Interviewer: How does an antibody grip a surface where oily aromatic rings lie among carboxylates, lysines and exposed backbone? That is the problem at this site on a HipA N-terminal subdomain 1 domain-containing protein from Chryseobacterium.

The target sequence is: MKTKEEQLKIYSAYLPYGLNFQITIGWDNSVIKLDSINCYPSERLILNNNPYYEAKKVKPILYPLDMLTQEIEHEGEKFIPLRKVLEEYHFDLTKMDEKYILSFKEALFEVDMSYKTAQMLLSWHFNIFQLPEDLYINKATLNQKSC

The starting Fv, VH and VL, is: VH: EVQLQQSGPELVKPGASVKMSCKASGYTLTSNKMHWVKQKPGQGLEWIGYINLGNGDTKYNEKFKGKATLTSDKSSSTAYMELSSLTSEDSAVYYCARNYLMAYWGQGTLVTVSA VL: DIVMTQSPATLSVTPGDRVSLSCRASQSVGYDLHWYRQKSHESPRLLIKYASILLSGIPSRFSGSGSGSDFTLSINSVEPEDVGVYYCQNGYDNIWTFGSGTKLEIK

Co-folded model of the target and the binder:
């Protein structure tokens, strides 16, 4: 479990991008969209000014990093996220083979990542902070269930 | 910040073996690869291989198979390189470097092979 | 294995000069080409990743370009602290290779 300060740092990064959370109370699997984060002097972090959405009672819905090389749909567009990132560096994708793309995926977060790249991944709701599997809901499997 | 601390210089005789260490401290979110790189005096950089500090997997430059052996101790985040059957061609500074892009480097270990 | 050839071997310059260092790969590596500088008695330092992406903390006078097999590192106004040996490097197909190096020195 992450501390209140760590949760604040992670979740606030997604504020401009409407990160979805699933309620983890056993009978309630409702999904909420992040609009605001309320910090209280206690150890409480409350989403959307609603005590029912206390941070420890919800999990973010995120794509695992393995989805960087797979097709996703975001705002009506289907694309492979890593290819979009490479296009922002103005790379000619016709000069890249699969081995190069995989090496770039491994190195994407090494040393530093550009602010623009970070914003793109946050906007697509990627697990950029690498939360362990028990701290988030896998968006890829959730989308399959809705089929 | 990642910091890599290498063991001290070694003076060894031809035919002997030497084992050096590289201790990692600090944290990165990404790669567990620890590379080893050779640099002969006044010459360029030559990749020896890597070891994955998390699972012990290794990969060697074919040139160094049989010459270099990479091992690690997960509990101390320390990588080791042993060089065997030393000759004067093995006299060099040996660096450890961490991550896919070799973003973090140790200070180097000088090995001198002298009769 | 990919052979990386750098030219010139040595480049002697005056502060303020604009310089270009060449790196040629024996086969296409796409953009998997990275630049390091090694100052005298120091470990190498990563300056540019993936041909053209300048690392934070590296002065903006440095830039990189190229793709495939031909790459260039440029310094638009050399300063005395830029002296050292510059290496290109690729990790294509999980094999790490370094170029022969270009020594940059002040006249």
């Amino acid at each position: 479990m992450k501390t209140k300060e760590e949760q604040l740092k992670i979740y606030s990064a997604y504020l401009p991008y409407g990160l979805n959370f699933q309620i983890t109370i056993g009978w309630d699997n409702s999904v909420i969209k992040l609009d605001s984060i309320n910090c209280y002097p206690s150890e409480r972090l409350i989403l959307n000014n609603n005590p029912y959405y206390e941070a420890k009672k919800v999990k973010p819905i995120l794509y695992p990093l393995d989805m960087l090389t797979q097709e996703i749909e975001h705002e009506g567009e289907k694309f492979i996220p890593l290819r979009k990132v490479l296009e922002e560096y103005h790379f000619d994708l016709t000069k890249m083979d699969e081995k190069y793309i995989l090496s770039f995926k491994e190195a994407l977060f090494e040393v530093d990542m550009s602010y623009k790249t970070a914003q793109m991944l946050l906007s697509w709701h990627f697990n950029i902070f690498q939360l362990p599997e028990d701290l988030y809901i896998n968006k890829a499997t959730l989308n399959q269930k809705s089929c | 910040e990642v910091q890599l601390q290498q063991s001290g210089p070694e003076l060894v005789k031809p035919g002997a073996s030497v084992k050096m260490s590289c201790k990692a401290s600090g944290y990165t979110l990404t790669s567990n690869k620890m590379h080893w790189v050779k640099q002969k005096p006044g010459q360029g950089l030559e990749w020896i291989g890597y070891i994955n500090l998390g699972n012990g997997d290794t990969k060697y430059n074919e040139k160094f198979k049989g010459k270099a052996t990479l091992t690690s101790d997960k509990s101390s985040s320390t990588a080791y390189m042993e060089l065997s059957s030393l000759t004067s061609e093995d006299s060099a500074v040996y660096y450890c470097a961490r991550n896919y892009l070799m973003a973090y480097w140790g200070q180097g270990t000088l090995v001198t092979v002298s009769a | 294995d990919i052979v990386m050839t750098q030219s010139p071997a040595t480049l002697s310059v005056t502060p303020g000069d604009r310089v270009s260092l060449s790196c040629r790969a024996s086969q296409s590596v796409g953009y998997d080409l990275h630049w390091y500088r090694q100052k005298s008695h120091e470990s190498p330092r990563l300056l540019i990743k993936y041909a053209s992406i300048l690392l934070s903390g590296i002065p903006s006078r440095f830039s990189g370009s190229g793709s495939g097999s031909d790459f260039t590192l440029s310094i638009n106004s050399v300063e005395p602290e830029d002296v050292g040996v510059y290496y290109c490097q690729n990790g294509y197909d999980n094999i790490w290779t370094f170029g022969s190096g270009t020594k940059l020195e002040i006249k």

Designer: It has to cover the rings while giving buried polar groups partners to replace water. Every structure and binding effect here comes from computation, not experiment. Numbering runs sequentially along each chain.

Interviewer: The first candidate changes VH Leu29 to Ser and VL Gly30 to Ser. The leucine's backbone hydrogen-bonds to target Gln130, and the glycine only grazes target Lys95 and Tyr100. What happens?

Designer: Predicted affinity rises, and both edits enter the parent sequence, our running best. VH Ser29 has no lasting contact, but VL Ser30 bonds to the target's Lys95 backbone and rests against its Tyr100. That probably supplies the gain, though neither edit is tested alone.

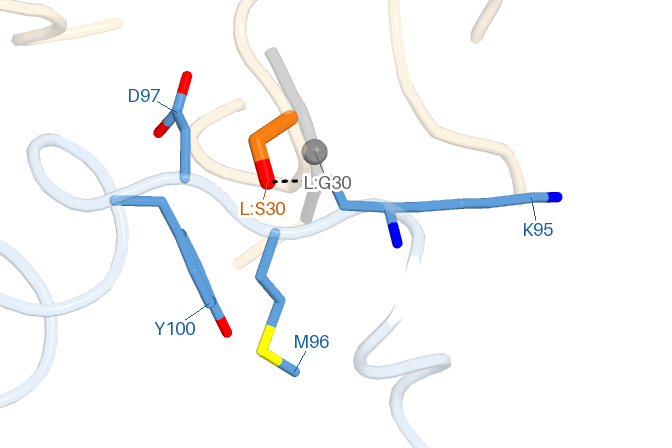
VL Gly30 to Ser, with the old residue gray, the new orange, and target Lys95, Met96, Asp97 and Tyr100 blue. In every panel, a dashed line is a polar contact in that particular model; the text goes by what most predictions agree on, which may be fewer bonds.

Interviewer: Next come VL Tyr50 to Asn and VL Tyr92 to Phe. The former tyrosine lies against target Tyr100, Phe104 and Ala107, hydrogen-bonding to Ser103 and the Phe104 backbone. The latter bonds to target Asp97 and touches Lys99.

Designer: This candidate is inferior by the score and is dropped. VL Asn50 bonds to target Tyr100 but packs only against Phe104, while VL Phe92 loses the bond to target Asp97. Less nonpolar coverage is a plausible cause.

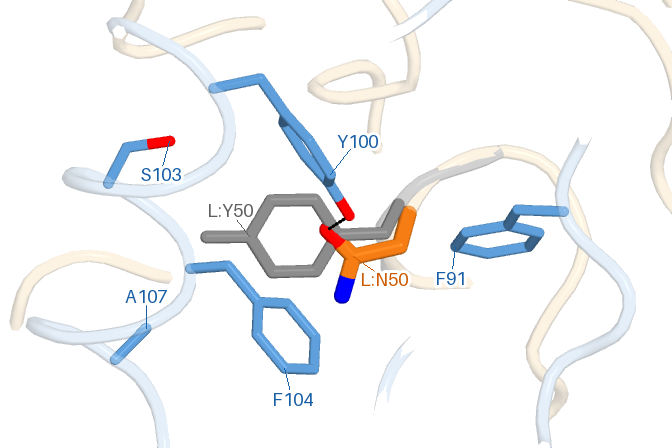
VL Tyr50 to Asn beside target Tyr100, Ser103, Phe104 and Ala107.

Interviewer: What about VL Tyr50 to Trp alone, starting from those same contacts?

Designer: The predicted effect is positive, and the edit stays. Tryptophan gives up the hydrogen bonds and spreads over target Tyr100, Ser103, Phe104 and Ala107. A broad ring apparently serves this helix face better than a hydroxyl does.

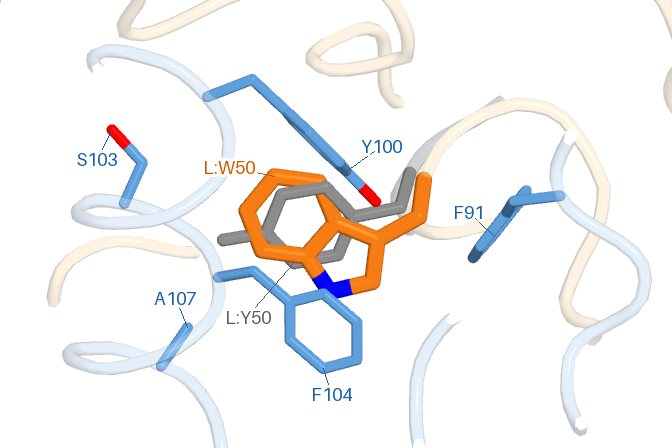
VL Tyr50 to Trp among target Phe91, Tyr100, Ser103, Phe104 and Ala107.

Interviewer: Suppose we change VH Asn99 to Leu, where it touches target Glu110, and VL Trp50 to Tyr on that helix face.

Designer: Predicted affinity falls, so the parent sequence stands. The leucine still touches target Glu110 and the tyrosine regains its bonds, but VH Tyr100 loses target Ala107. Removing the tryptophan could explain the decline, leaving the leucine's effect unknown.

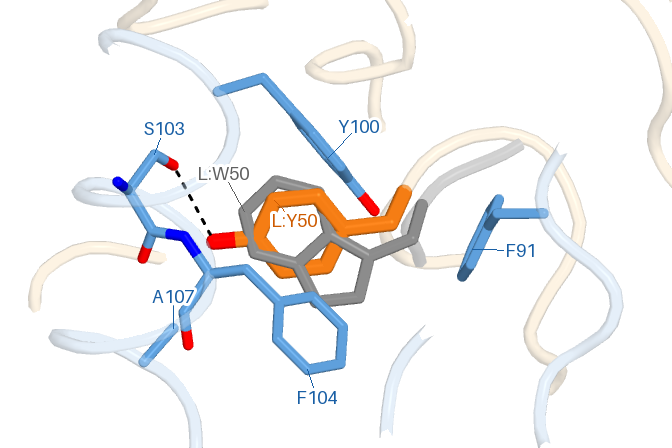
VL Trp50 to Tyr facing target Tyr100, Ser103, Phe104 and Ala107.

Interviewer: And VL Ile53 to Tyr? The isoleucine sits against target Tyr89 and Phe91.

Designer: It is predicted to be tolerated, without gain, and is not kept. Tyrosine preserves that packing and bonds to the target's Tyr89 backbone. The bond may only repay the cost of taking its partners out of water.

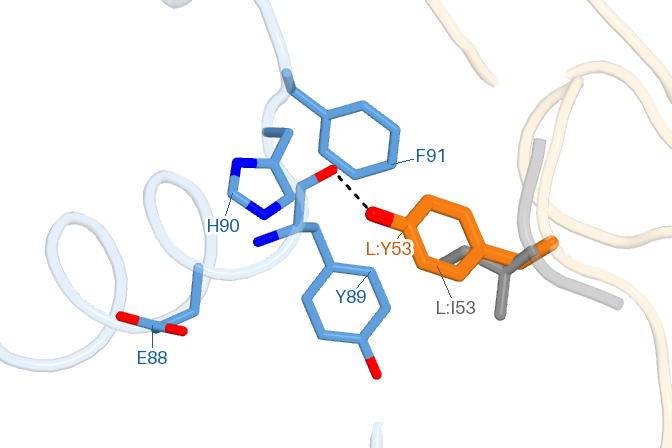
VL Ile53 to Tyr near target Glu88, Tyr89, His90 and Phe91.

Interviewer: How does VL Tyr92 to Phe fare alone, given the tyrosine's bond to target Asp97 and contact with Lys99?

Designer: Predicted affinity is about level, and tyrosine remains. Phenylalanine loses the bond and lies against target Lys99 and Tyr100 as nearby contacts rearrange. The hydroxyl seems dispensable, which points to VL Asn50 as the liability in the earlier pair.

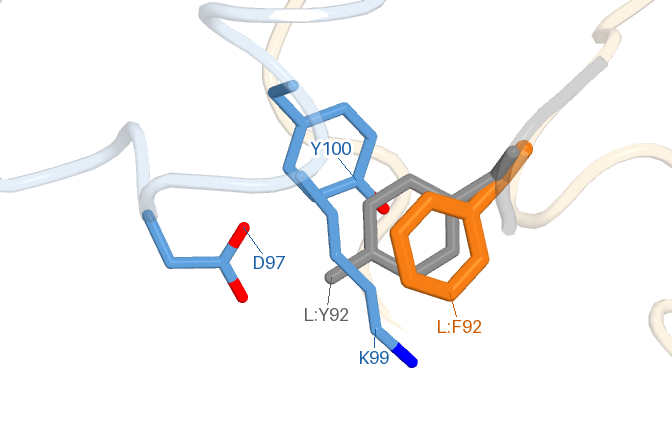
VL Tyr92 to Phe with target Asp97, Lys99 and Tyr100.

Interviewer: Now take VL Tyr31 to Asn and VL Ser56 to Arg. The tyrosine nestles among target Phe91, Lys95, Met96 and Tyr100 and bonds to the Asp92 backbone. The serine hydrogen-bonds to target Asp112.

Designer: The pair is predicted to be severely damaging and is discarded. The antibody shifts, with VL Asn31 meeting target Tyr89, His90 and Phe91, and VL Ser30 losing its former partners. VL Arg56 forms a salt bridge with target Asp112. Losing the ring probably removes an anchor, although the arginine may contribute.

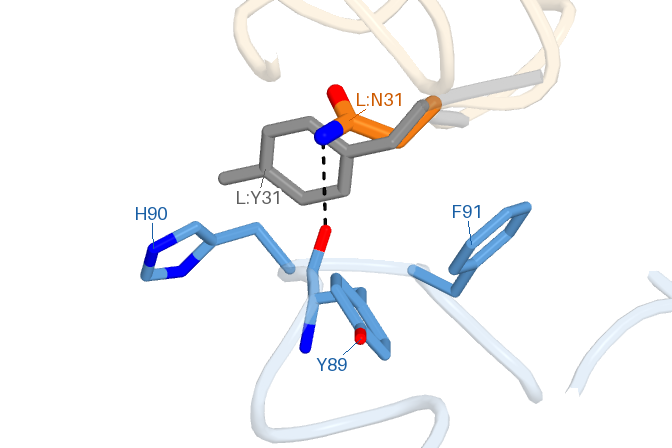
VL Tyr31 to Asn near target Tyr89, His90 and Phe91, with the old binder laid onto the new pose.

Interviewer: What of VL Ser30 to Arg with VL Tyr31 to Arg? Both existing residues contact target Lys95 and Tyr100.

Designer: Predicted affinity falls steeply, and neither is kept. No reliable binding arrangement emerges, so contacts cannot explain it. Long cationic side chains may simply suit this partly aromatic, lysine-bordered patch poorly.

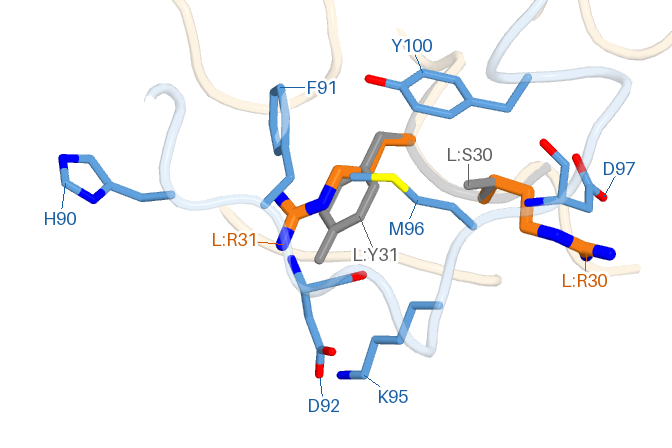
VL Ser30 to Arg and VL Tyr31 to Arg, laid onto the earlier pose near target Phe91, Lys95, Met96 and Tyr100.

Interviewer: Consider VL Ser30 to Thr and VL Ser56 to Asp. These serines bond to the target's Lys95 backbone and Asp112, respectively.

Designer: The predicted effect is neutral, and both serines stay. Threonine trades the bond for packing on target Met96 and keeps Tyr100. Aspartate retains a backbone bond to target Asp112 despite their like charges. Added packing may offset these costs.

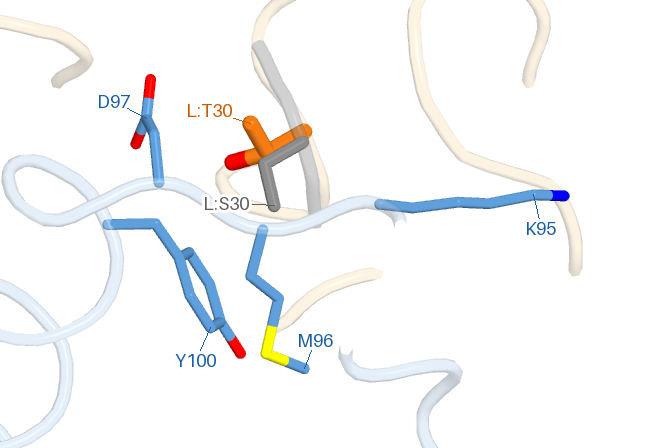
VL Ser30 to Thr beside target Lys95, Met96, Asp97 and Tyr100.

Interviewer: And VL Ser56 to Asn alone, where serine holds target Asp112 through both backbone and side chain?

Designer: Predicted affinity hardly moves, so the parent sequence is unchanged. Asparagine reproduces the bonding and adds some packing, apparently doing much the same job.

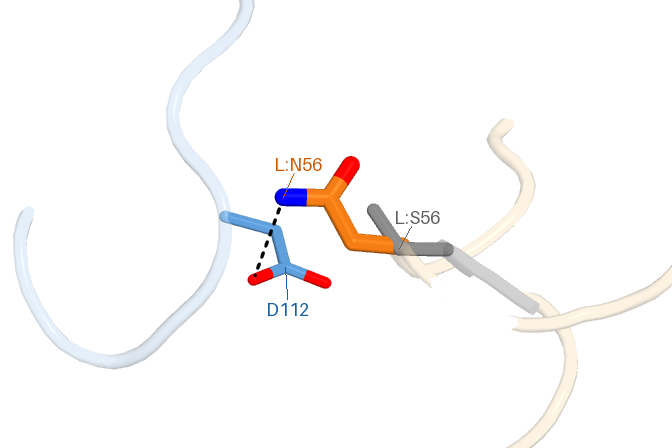
VL Ser56 to Asn next to target Asp112.

Interviewer: Another candidate has VH Tyr100 to Arg and VL Ser52 to Gln. The tyrosine lies along target Ser103, Glu106 and Ala107, bonding to Ser103 and, through its backbone, Glu110. The serine scarcely reaches target Phe91.

Designer: It is superior by the score and becomes the parent sequence. Arginine keeps those contacts and adds a salt bridge to target Glu106. Glutamine reaches the backbone of target Tyr89 and His90 and rests on Phe91. Either charge pairing or the longer polar reach could be responsible.

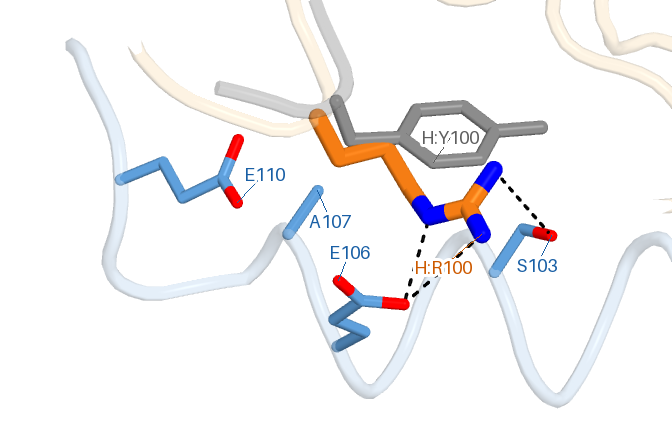
VH Tyr100 to Arg along target Ser103, Glu106, Ala107 and Glu110.

Interviewer: From those contacts, what follows VH Arg100 to Val, together with VL Asp32 to Gly? The aspartate just brushes target Tyr100 and Ser103.

Designer: The predicted effect is negative, and both are dropped. Valine packs against the helix but lacks the bond to target Ser103 and the bridge to Glu106, and VL Trp50 loses target Ala107. Those losses may matter, as may a loop loosened by glycine.

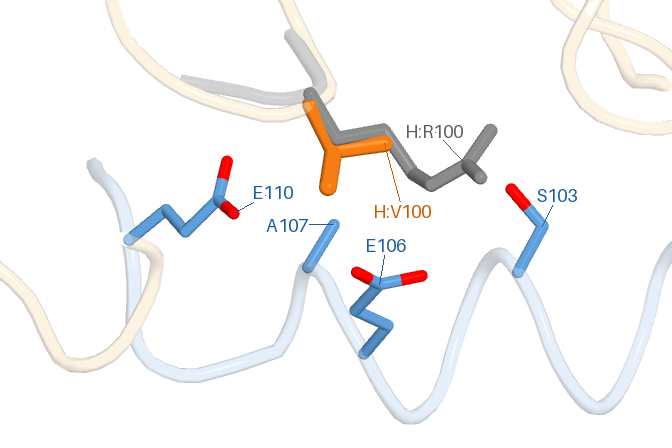
VH Arg100 to Val against target Ser103, Glu106, Ala107 and Glu110.

Interviewer: How about VH Tyr104 to Val and VL Tyr92 to Asn? The first tyrosine skims target Glu110 and Val111, while the second contacts target Asp97 and Lys99.

Designer: They are predicted to be tolerated, with no advantage, and are not adopted. Valine makes no persistent contact, and asparagine bonds to target Lys99 and Tyr100. VH Arg100 also loses target Ser103 and its salt bridge, so either the new contacts compensate or that bridge is worth less than it looks.

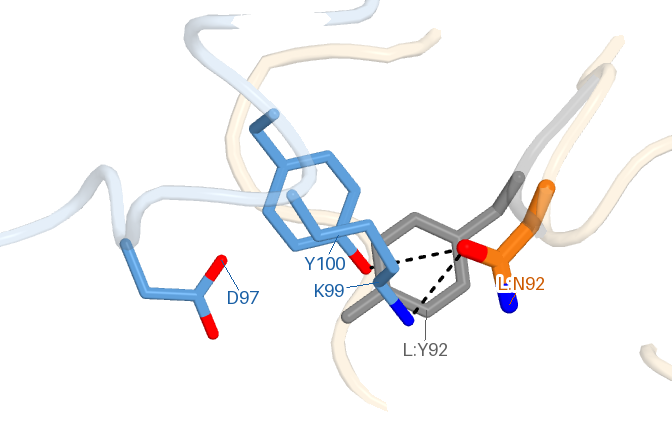
VL Tyr92 to Asn near target Asp97, Lys99 and Tyr100.

Interviewer: Then there are VH Leu101 to Tyr and VL Ser56 to Pro. The leucine touches target Ala107 and bonds through its backbone to Glu110, and the serine holds target Asp112.

Designer: Predicted affinity falls, and neither carries forward. Tyrosine extends to target Val111 and Asp112 but loses the Glu110 bond. Proline, lacking a backbone NH, lets go of the target, and VL Lys49 loses its bonds to the target backbone. Disrupting this network is the likely cost.

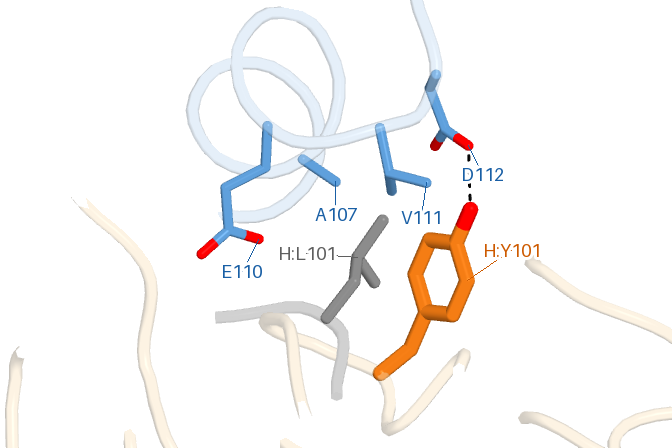
VH Leu101 to Tyr with target Ala107, Glu110, Val111 and Asp112.

Interviewer: What if we change that same VH Leu101 to Met, along with VL Gln52 to Glu, where glutamine bonds to the backbone of target Tyr89 and His90?

Designer: The combination is predicted to be damaging and is set aside. Methionine matches leucine's contacts, whereas glutamate keeps target Phe91 but loses the backbone bonds. A carboxylate cannot donate hydrogen bonds, making it the likelier culprit, though methionine is not cleared.

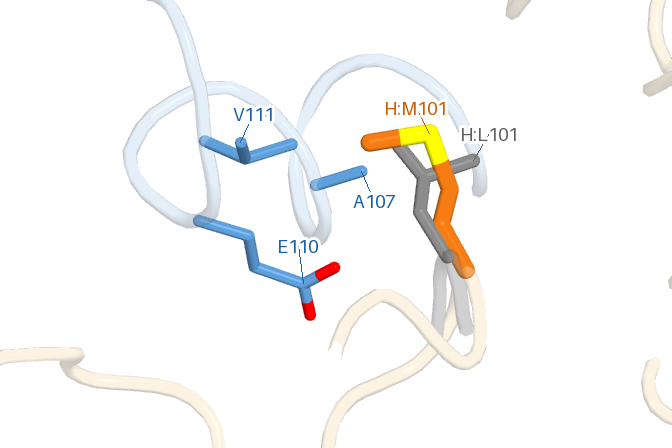
VH Leu101 to Met beside target Ala107, Glu110 and Val111.

Interviewer: Which design comes out best overall?

Designer: The one combining VH Leu29 to Ser and Tyr100 to Arg with VL Gly30 to Ser, Tyr50 to Trp and Ser52 to Gln. It is far superior to the start by the score, with a confidently predicted interface.

Its sequence is: VH: EVQLQQSGPELVKPGASVKMSCKASGYTSTSNKMHWVKQKPGQGLEWIGYINLGNGDTKYNEKFKGKATLTSDKSSSTAYMELSSLTSEDSAVYYCARNRLMAYWGQGTLVTVSA VL: DIVMTQSPATLSVTPGDRVSLSCRASQSVSYDLHWYRQKSHESPRLLIKWAQILLSGIPSRFSGSGSGSDFTLSINSVEPEDVGVYYCQNGYDNIWTFGSGTKLEIK

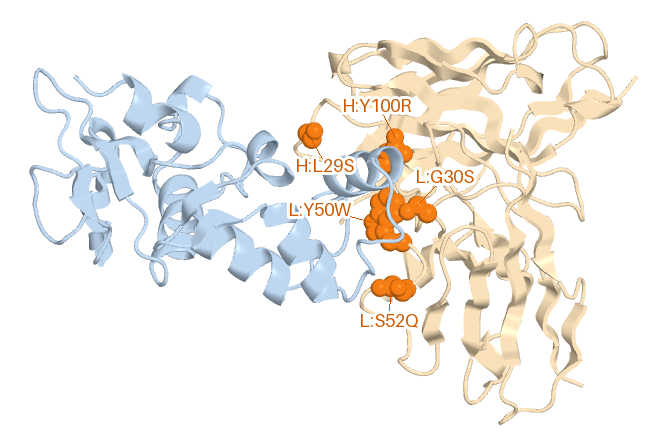
The whole final complex, with the target pale blue, the binder pale orange and side chains that differ from the start as orange spheres.

Interviewer: So what does this target want from a binder?

Designer: The predictions favor large rings over its aromatic patch: tryptophan at VL 50, the only gain traced to a single edit, and probably tyrosine at VL 31. Around them, they favor neutral hydrogen-bond donors that reach target backbone, serine at VL 30 and glutamine at VL 52. Along the acidic stretch they favor arginine at VH 100 and leucine at VH 101, whose backbones hold target Glu110, though that evidence comes from paired edits.

VL 53 and VL 92 accept some variety, as does VL 56 among small polar residues. The modelled results argue against shrinking the central rings or putting arginines at VL 30 and 31, and, less certainly, against glutamate at VL 52 or proline at VL 56.